Designing a minibinder against a bacterial DUF3795 domain-containing protein

The target, a DUF3795 domain-containing protein: MKEYSRKYPEFSLCGLNCVLCPRFQTEGSSRCPGCGGSNFHEKHPACSVITCSRKHDNTEFCHECAGFPCERYAIPVEKDSFITKRNVFSDMEKAKRNLSEYLDDLKEKQMILEKLIADFNDGRMKSFYCLAVNLLPLKELKSIVGDVENAGRKLREKKEKARTAKEVFLKSASSRGIALELRK

The starting binder: MILPAYANMDDDEALDLLYDLAFIFDETPEEVAGYTVEEMEKKFSKVGLGPANVEFARQHLERFREVLQ

Backbone model:
């Protein structure tokens, strides 16, 4: 198998925010390195989009391919897996306009996510936070984190911190009409 | 073929995988850990894990069903 490597593993070939995936947010040997990251084929199942990229001169992003949008993107994907695909088209559009700015914003989201997992996780909230941080705008996330920290300041137990954080996220997402669920 | 990284998971990584799968399937970790081989193959194929990875993960998940009791 030829090695698969990309310059920006944090944002996948097909528009997924890999650093916000629960498999990336895993400690240990099974941690996903992002799309085209270190030892990718040892840690991630085969992907037909990667095969396609190799046939198209190893294009870094599908939205940089001469044929984009191709048939793969003709119909929005209706189901999610470990990571939501709900915002792929809008995220790819933002990255196309200004990749550096998109990646900077994604890094900020990653830092917020890692704080939530470290400080507000009772062991069962990782995937919920991954989903919420992925779906919500960065500006809203900064406000939510402030509210979560304020509400959690006097709480001692991680279970209470997690419950309080979830309530804040659900309230904010509801006000924006955003469902914090993976699509089935 | 088993993904090499999954062949070397320790107990904490396997438990973490269990929780990630429970979230996707909208079920409790106990329910996922108790899947039959047929149920696991059907559900796990949706997350890109081939039969060998499903069987290896299933063995870990069955162990954790016992521990979660």
């Amino acid at each position: 198998m030829k090695e698969y490597s990309r310059k920006y593993p944090e944002f996948s070939l097909c528009g997924l925010n890999c650093v916000l995936c629960p498999r990336f947010q895993t400690e240990g040997s099974s941690r996903c390195p992002g799309c085209g990251g270190s030892n990718f084929h040892e840690k991630h199942p085969a992907c037909s989009v990667i095969t396609c990229s190799r046939k198209h001169d190893n294009t870094e992003f599908c939205h940089e391919c001469a044929g984009f949008p191709c048939e793969r993107y003709a119909i929005p994907v209706e189901k999610d897996s470990f990571i939501t695909k709900r915002n792929v088209f809008s995220d790819m559009e933002k990255a196309k306009r200004n990749l550096s700015e998109y990646l900077d914003d994604l890094k900020e989201k990653q830092m917020i996510l890692e704080k939530l997992i470290a400080d507000f996780n009772d062991g069962r909230m990782k995937s919920f936070y991954c989903l919420a941080v992925n779906l919500l705008p960065l500006k809203e996330l900064k406000s939510i984190v402030g509210d979560v920290e304020n509400a959690g300041r006097k709480l001692r137990e991680k279970k209470e911190k997690a419950r309080t954080a979830k309530e804040v996220f659900l309230k904010s997402a509801s006000s924006r009409g955003i469902a914090l669920e993976l699509r089935k | 073929m088993i993904l090499p990284a999954y062949a070397n998971m320790d107990d904490d990584e396997a438990l973490d995988l269990l929780y990630d799968l429970a979230f996707i399937f909208d079920e409790t970790p106990e329910e996922v850990a108790g899947y039959t081989v047929e149920e696991m193959e059907k559900k796990f194929s949706k997350v890109g894990l081939g039969p060998a990875n499903v069987e290896f993960a299933r063995q870990h998940l069955e162990r954790f069903r016992e521990v979660l009791q």

Every structure and every statement about binding here comes from computation rather than experiment.

Trial 1. We began with L17I+L21F, in the binder's first helix. L17 lay against the target's R23 and F82, and L21 against F82. The variant was predicted to bind about as strongly as its parent, the best design so far, which we kept. F21 still reached F82, while I17 held only R23, and binder Y6 lost its hydrogen bond to that arginine. Both replacements were hydrophobic, which probably made them tolerable beside the target's aromatic ring.

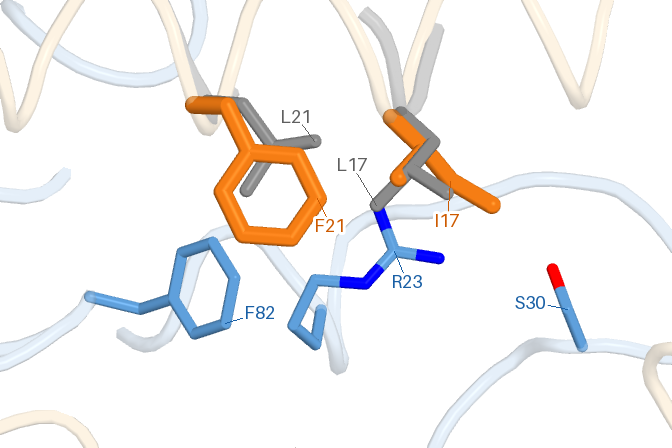
L17I+L21F near target R23, S30 and F82, with old side chains in gray, new ones in orange and target residues in blue. Only one of the repeated predictions is pictured each time, with dashes for its possible hydrogen bonds; the text follows the consensus of the predictions, so the two can differ.

Trial 2. Next came P4S+F23S. P4, in the binder's opening loop, rested on target E42, and F23, in the first helix, nestled against target S127, F128, L131 and L182. Modelled in complex, the variant seemed a far weaker binder. S23 managed only a hydrogen bond to S127, and both S4 and its neighbour L3 let go of the target. A small polar side chain probably could not cover that largely hydrophobic patch, though the loosened loop may have mattered too.

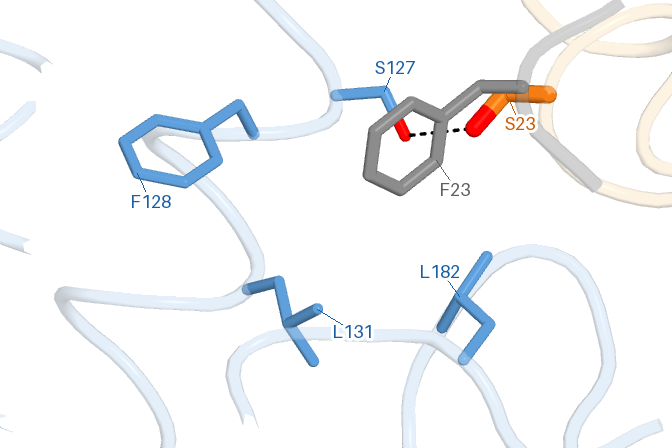
F23S beside target S127, F128, L131 and L182.

Trial 3. P4R+Y19H replaced the same proline, along with a first-helix tyrosine that touched target G123. According to the model, the pair decreased binding. The binder sat differently, with H19 against target P22 and hydrogen-bonded to S127, and R4 without a steady partner. Losing proline's rigidity may have unsettled the loop, but we could not separate the two changes.

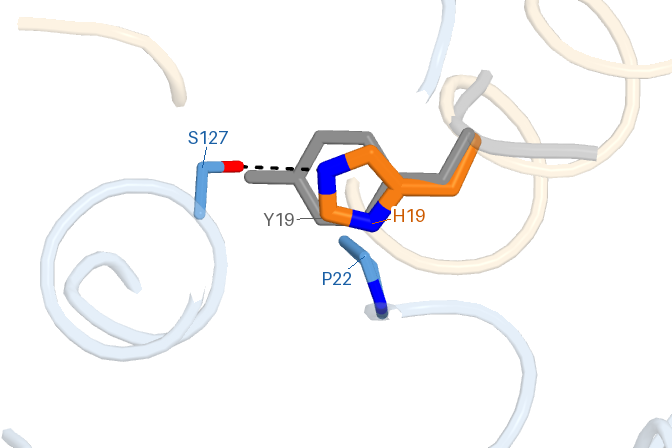
Y19H near target P22 and S127, with the parent laid onto the new pose.

Trial 4. In P4A+D20N, the proline beside target E42 was changed together with a first-helix aspartate. D20 formed salt bridges with target R23 and K126, hydrogen-bonded to S127 and touched P22 and F82. The predicted effect on binding was strongly negative. The pose shifted, A4 found no lasting contact, and N20 merely leaned on R23. Asparagine has nearly aspartate's shape but no charge, so lost attraction to the basic pair was a likely cause, alongside the missing proline.

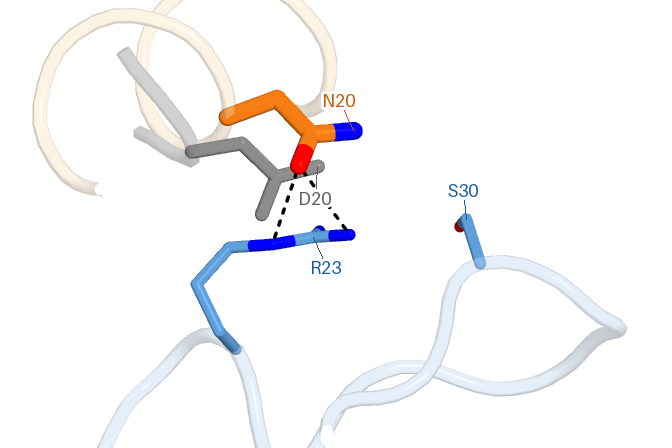
D20N near target R23 and S30, with the parent laid onto the new pose.

Trial 5. We then tried D16L+E30M. Binder D16, a helical turn from D20, also paired with target R23 and K126 and hydrogen-bonded to T26, while E30, in the second helix, only grazed target R124. Predicted binding fell sharply, and the binder could no longer be placed reliably. Leucine can make neither salt bridges nor side-chain hydrogen bonds, so D16L was the likelier culprit.

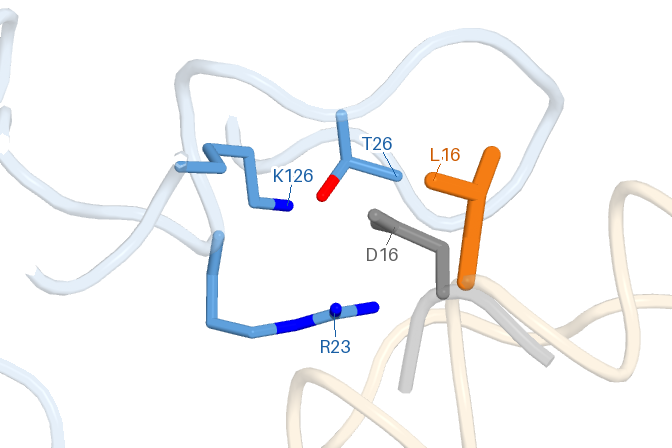
D16L near target R23, T26 and K126, with the variant laid onto the parent's pose.

Trial 6. L3I+Y6W altered the opening loop, where L3 lay along target E42, H44 and P45, and Y6 touched target S30 and hydrogen-bonded to R23. The binder was expected to bind about as tightly, so the parent stayed. I3 met K43, H44 and P45, but W6 only brushed S30, and binder A5 lost its backbone hydrogen bond to target S29. Binder I24 picked up target L182, perhaps offsetting those losses.

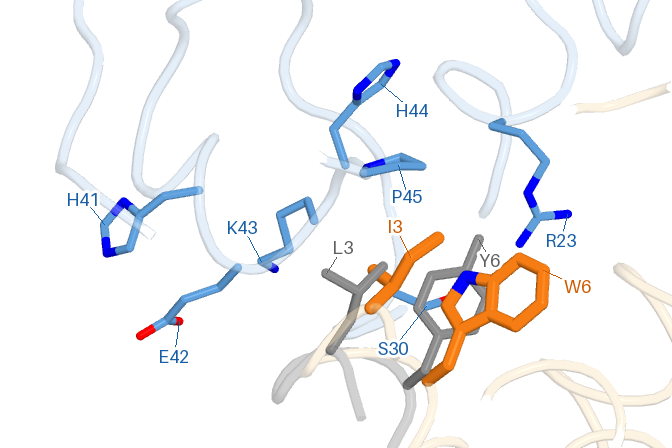
L3I+Y6W among target R23, S30 and H41 through P45.

Trial 7. The changes here were D16T+F23N+F25E+V47F. D16 held the target's basic pair and F23 covered its hydrophobic patch; F25 scarcely reached target K184, and V47, in a later loop, had no steady partner. This variant was predicted to bind far less strongly than the parent, and no trustworthy pose emerged. Removing the charge at 16 and the ring at 23 together could explain that, although the other changes may have contributed.

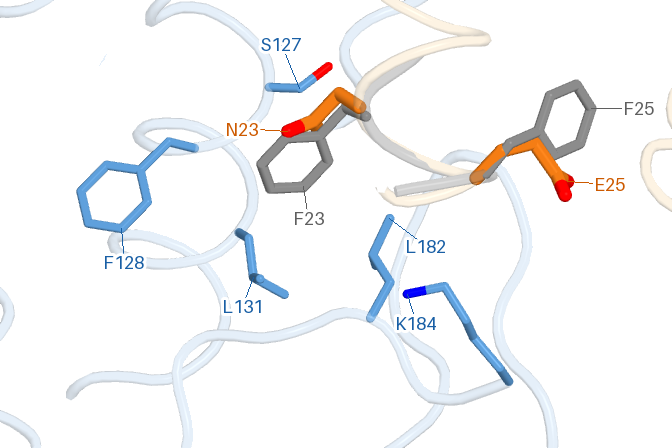
F23N+F25E near target S127, F128, L131, L182 and K184, with the variant laid onto the parent's pose.

Trial 8. A7Q+V47S changed two binder loop residues, neither in steady contact with the target. In the modelled complex, the variant seemed a stronger binder, and it became the parent. Q7 still made no lasting contact, S47 just brushed target K79 and D80, and binder L3 lost target E42. Serine may have suited that charged surroundings better than valine, but the contacts did not really explain the gain.

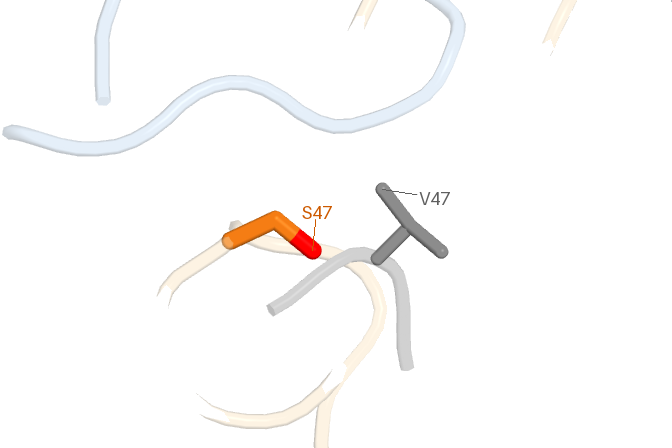
V47S, with the parent laid onto the new pose and no target residue close enough to draw.

Trial 9. On this new parent we made Y19N+K46E+S47A+L49I. Y19 touched target G123 and R124, and the backbone of K46, in the third helix, hydrogen-bonded to target K79. In the loop after it, S47 skimmed target K79 and D80, and L49 rested on S81 and F82. The model left binding essentially unaffected, and we kept the parent. N19 hardly reached G123 and E46 lost its hold, but A47 made a backbone hydrogen bond to S81 and I49 retained F82. These looked like adaptable positions, where one modest contact could replace another.

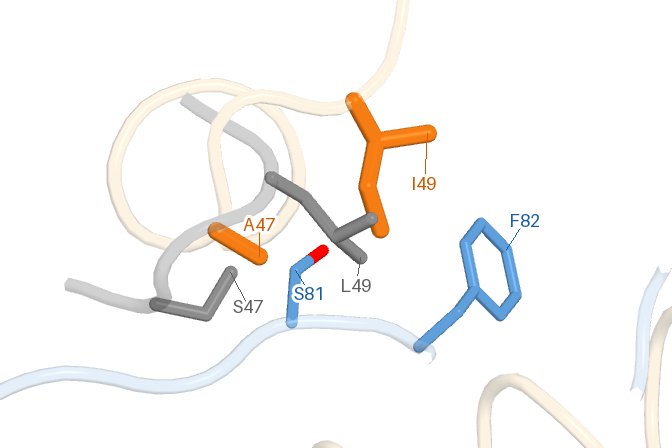
L49I+S47A beside target S81 and F82.

Trial 10. Next was Y6K+D16K+Y19E+F25K. Y6 and D16 both engaged target R23, with D16 also holding T26 and K126; Y19 lay by target G123 and R124, and F25 at the edge of K184. The computed effect on binding was severely negative. In an altered pose, K6 and K25 had no steady contacts, and K16 sat close to the like-charged R23. E19 formed a salt bridge with that arginine, but this did not rescue the variant. Reversing the charge at 16 probably turned attraction into repulsion.

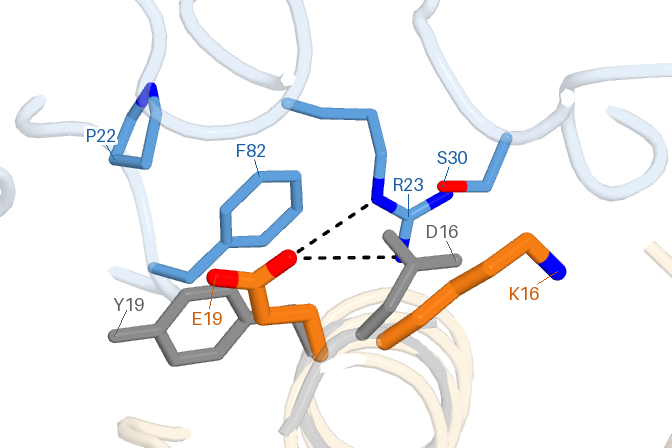
D16K+Y19E near target P22, R23, S30 and F82, with the parent laid onto the new pose.

Trial 11. F23G+E27A+S47V+G48H took in the phenylalanine on the hydrophobic patch and three binder loop residues. Binder E27 had no steady partner, S47 lightly touched target K79 and D80, and G48 made a backbone-to-backbone hydrogen bond with D80. The predicted change in binding was a decrease. G23 barely reached target L182, A27 and V47 held nothing, and H48 traded the backbone bond for contact with K79. The uncovered patch was a plausible cause, as was losing glycine's flexibility in the loop.

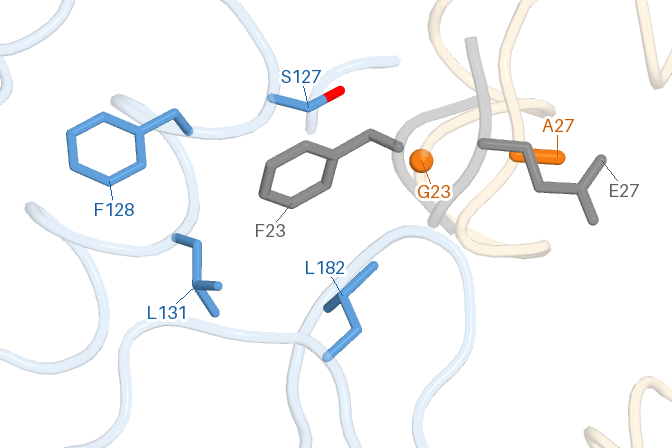
F23G+E27A, with target S127, F128, L131 and L182.

Trial 12. In F25M+N53E, binder F25 had only grazed target K184, and N53, in the fourth helix, had no lasting contact. With these changes, the binder was expected to bind more tightly, and they were carried forward. M25 still only skimmed K184, but E53 and binder A52 now lay against target P45, and binder D20 against P22. A closer fit around P45 may have helped, even though binder D26 came near the like-charged target E181.

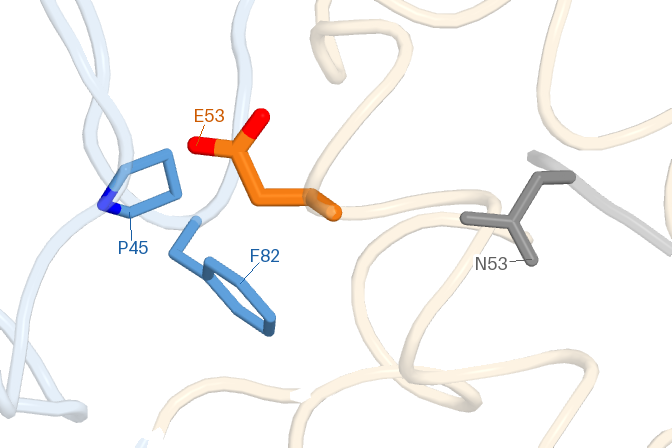
N53E near target P45 and F82, with the parent laid onto the new pose.

Trial 13. We followed with D12R+A52H. D12, in the first helix, had no steady partner, and A52 rested on target P45. The variant was predicted to bind less strongly than the parent. H52 kept P45, and R12 just reached target E27, so the contacts offered no clear explanation. Extra bulk at 52, or a less acidic helix near the target's basic residues, might have been responsible.

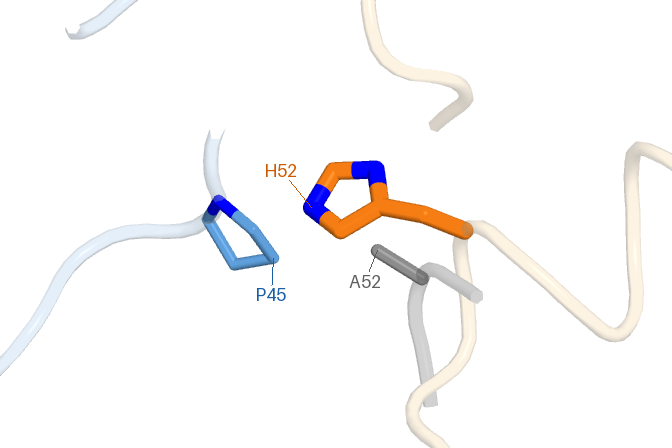
A52H beside target P45, with the parent laid onto the new pose.

Trial 14. A5M+F23Q changed the opening loop and the first helix. A5 made backbone hydrogen bonds with target S29 and E42 and touched K43, while F23 covered the hydrophobic patch. Modelled with the target, this seemed a weaker binder. M5 reached target C32 and K43 but lost the hydrogen bonds, and binder L3, Y6 and A52 each gave up a contact. Q23 kept S127 and L182, but not F128 or L131. Methionine may have displaced the loop, and glutamine was probably a poor substitute for a nonpolar ring.

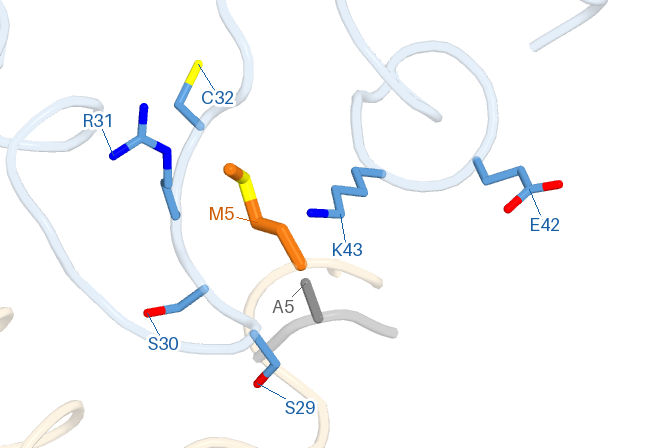
A5M among target S29, S30, R31, C32, E42 and K43.

Trial 15. K46Q+L49F replaced the lysine whose backbone bonded to target K79 and the leucine lying on target S81 and F82. According to the model, binding stayed about the same, and the parent was retained. Q46 only brushed K79, F49 had no steady contact, and binder Y6 lost target R23 and S30. Binder A5 exchanged its bond to target S29 for contact with S30, and D20 drew against R23. As in trial 9, positions 46 and 49 appeared dispensable or easily compensated.

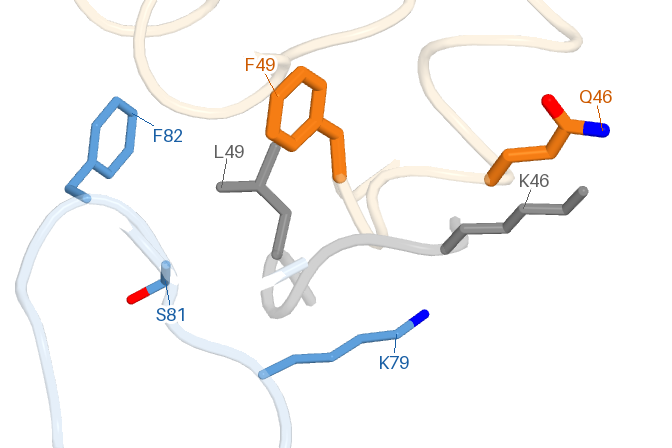
K46Q+L49F near target K79, S81 and F82.

Trial 16. M1Q+D10S+V37P+K42R changed two residues early in the binder chain and two in its third helix, none in steady contact with the target. The predicted effect on binding was positive, and this became the parent. The new residues made no lasting contacts either. Elsewhere, binder L3 regained target E42, Y6 hydrogen-bonded to the backbone of S30, and D20 settled against R23, while binder M9, Y19 and A52 each lost a contact. Any benefit was presumably indirect, and no single change could be credited.

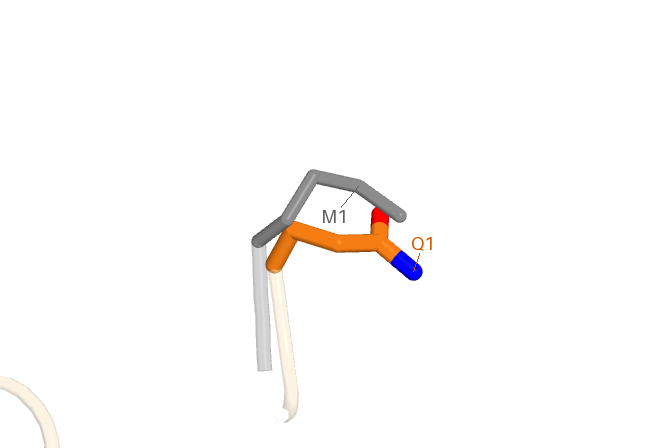
M1Q, with no target residue close enough to draw.

Trial 17. In L21D+K46R, binder L21 had rested on target F82, and the backbone of K46 had bonded to target K79. Predicted binding dropped steeply, and the model found no dependable placement. Since position 46 had accepted glutamate and glutamine, and position 21 phenylalanine, the likelier problem was a charged aspartate where a hydrophobic side chain had met the target's ring.

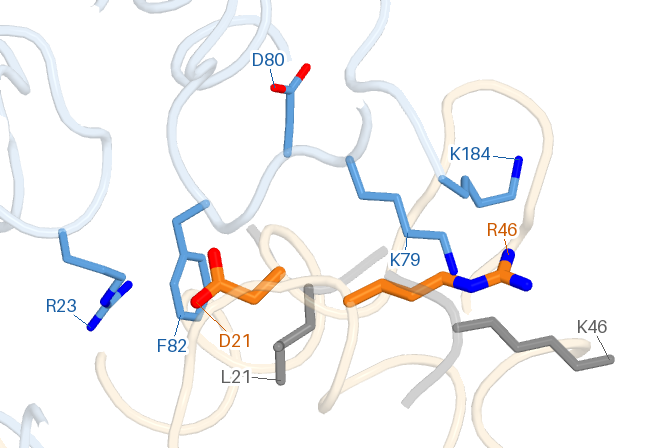
K46R+L21D near target R23, K79, D80, F82 and K184, with the variant laid onto the parent's pose.

The best design overall was that of trial 16, which carried A7Q+V47S, F25M+N53E and M1Q+D10S+V37P+K42R. It was predicted to bind far better than the starting binder, with a confidently modelled interface.

Its sequence: QILPAYQNMSDDEALDLLYDLAFIMDETPEEVAGYTPEEMERKFSKSGLGPAEVEFARQHLERFREVLQ

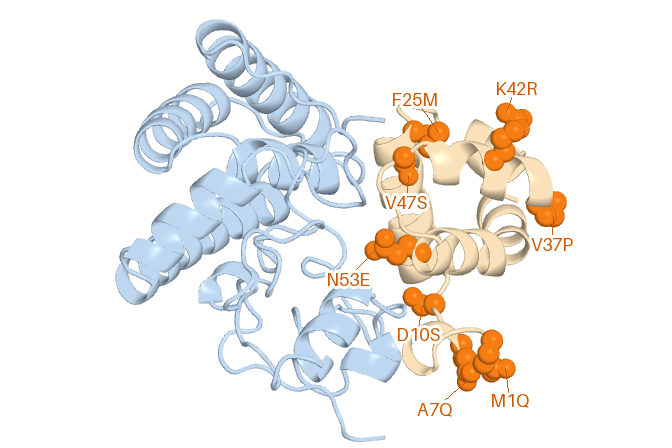
The whole final complex, with the target in pale blue, the binder in pale orange and side chains that differ from the start as orange spheres.

So what did this target want? Changes always came in groups, so the lessons for single positions are inferences. The predictions favored a first helix with aspartates at 16 and 20, facing target R23 and K126, and phenylalanine at 23, covering target F128, L131 and L182. They also favored hydrophobic side chains at binder 17, 21 and 24, around target F82. In the opening loop, they favored keeping P4 and a small A5, whose backbone bonded to target S29 and E42.

Binder positions 3, 6, 19, 46 and 49 each tolerated some substitution. The predicted gains came from residues at the rim or away from the interface, including variants with serine at 47 near the target's K79 loop and glutamate at 53 against target P45. The predictions argued against neutralizing binder 16 or 20, putting a positive charge at 16 or an acid at 21, and making position 23 small or polar.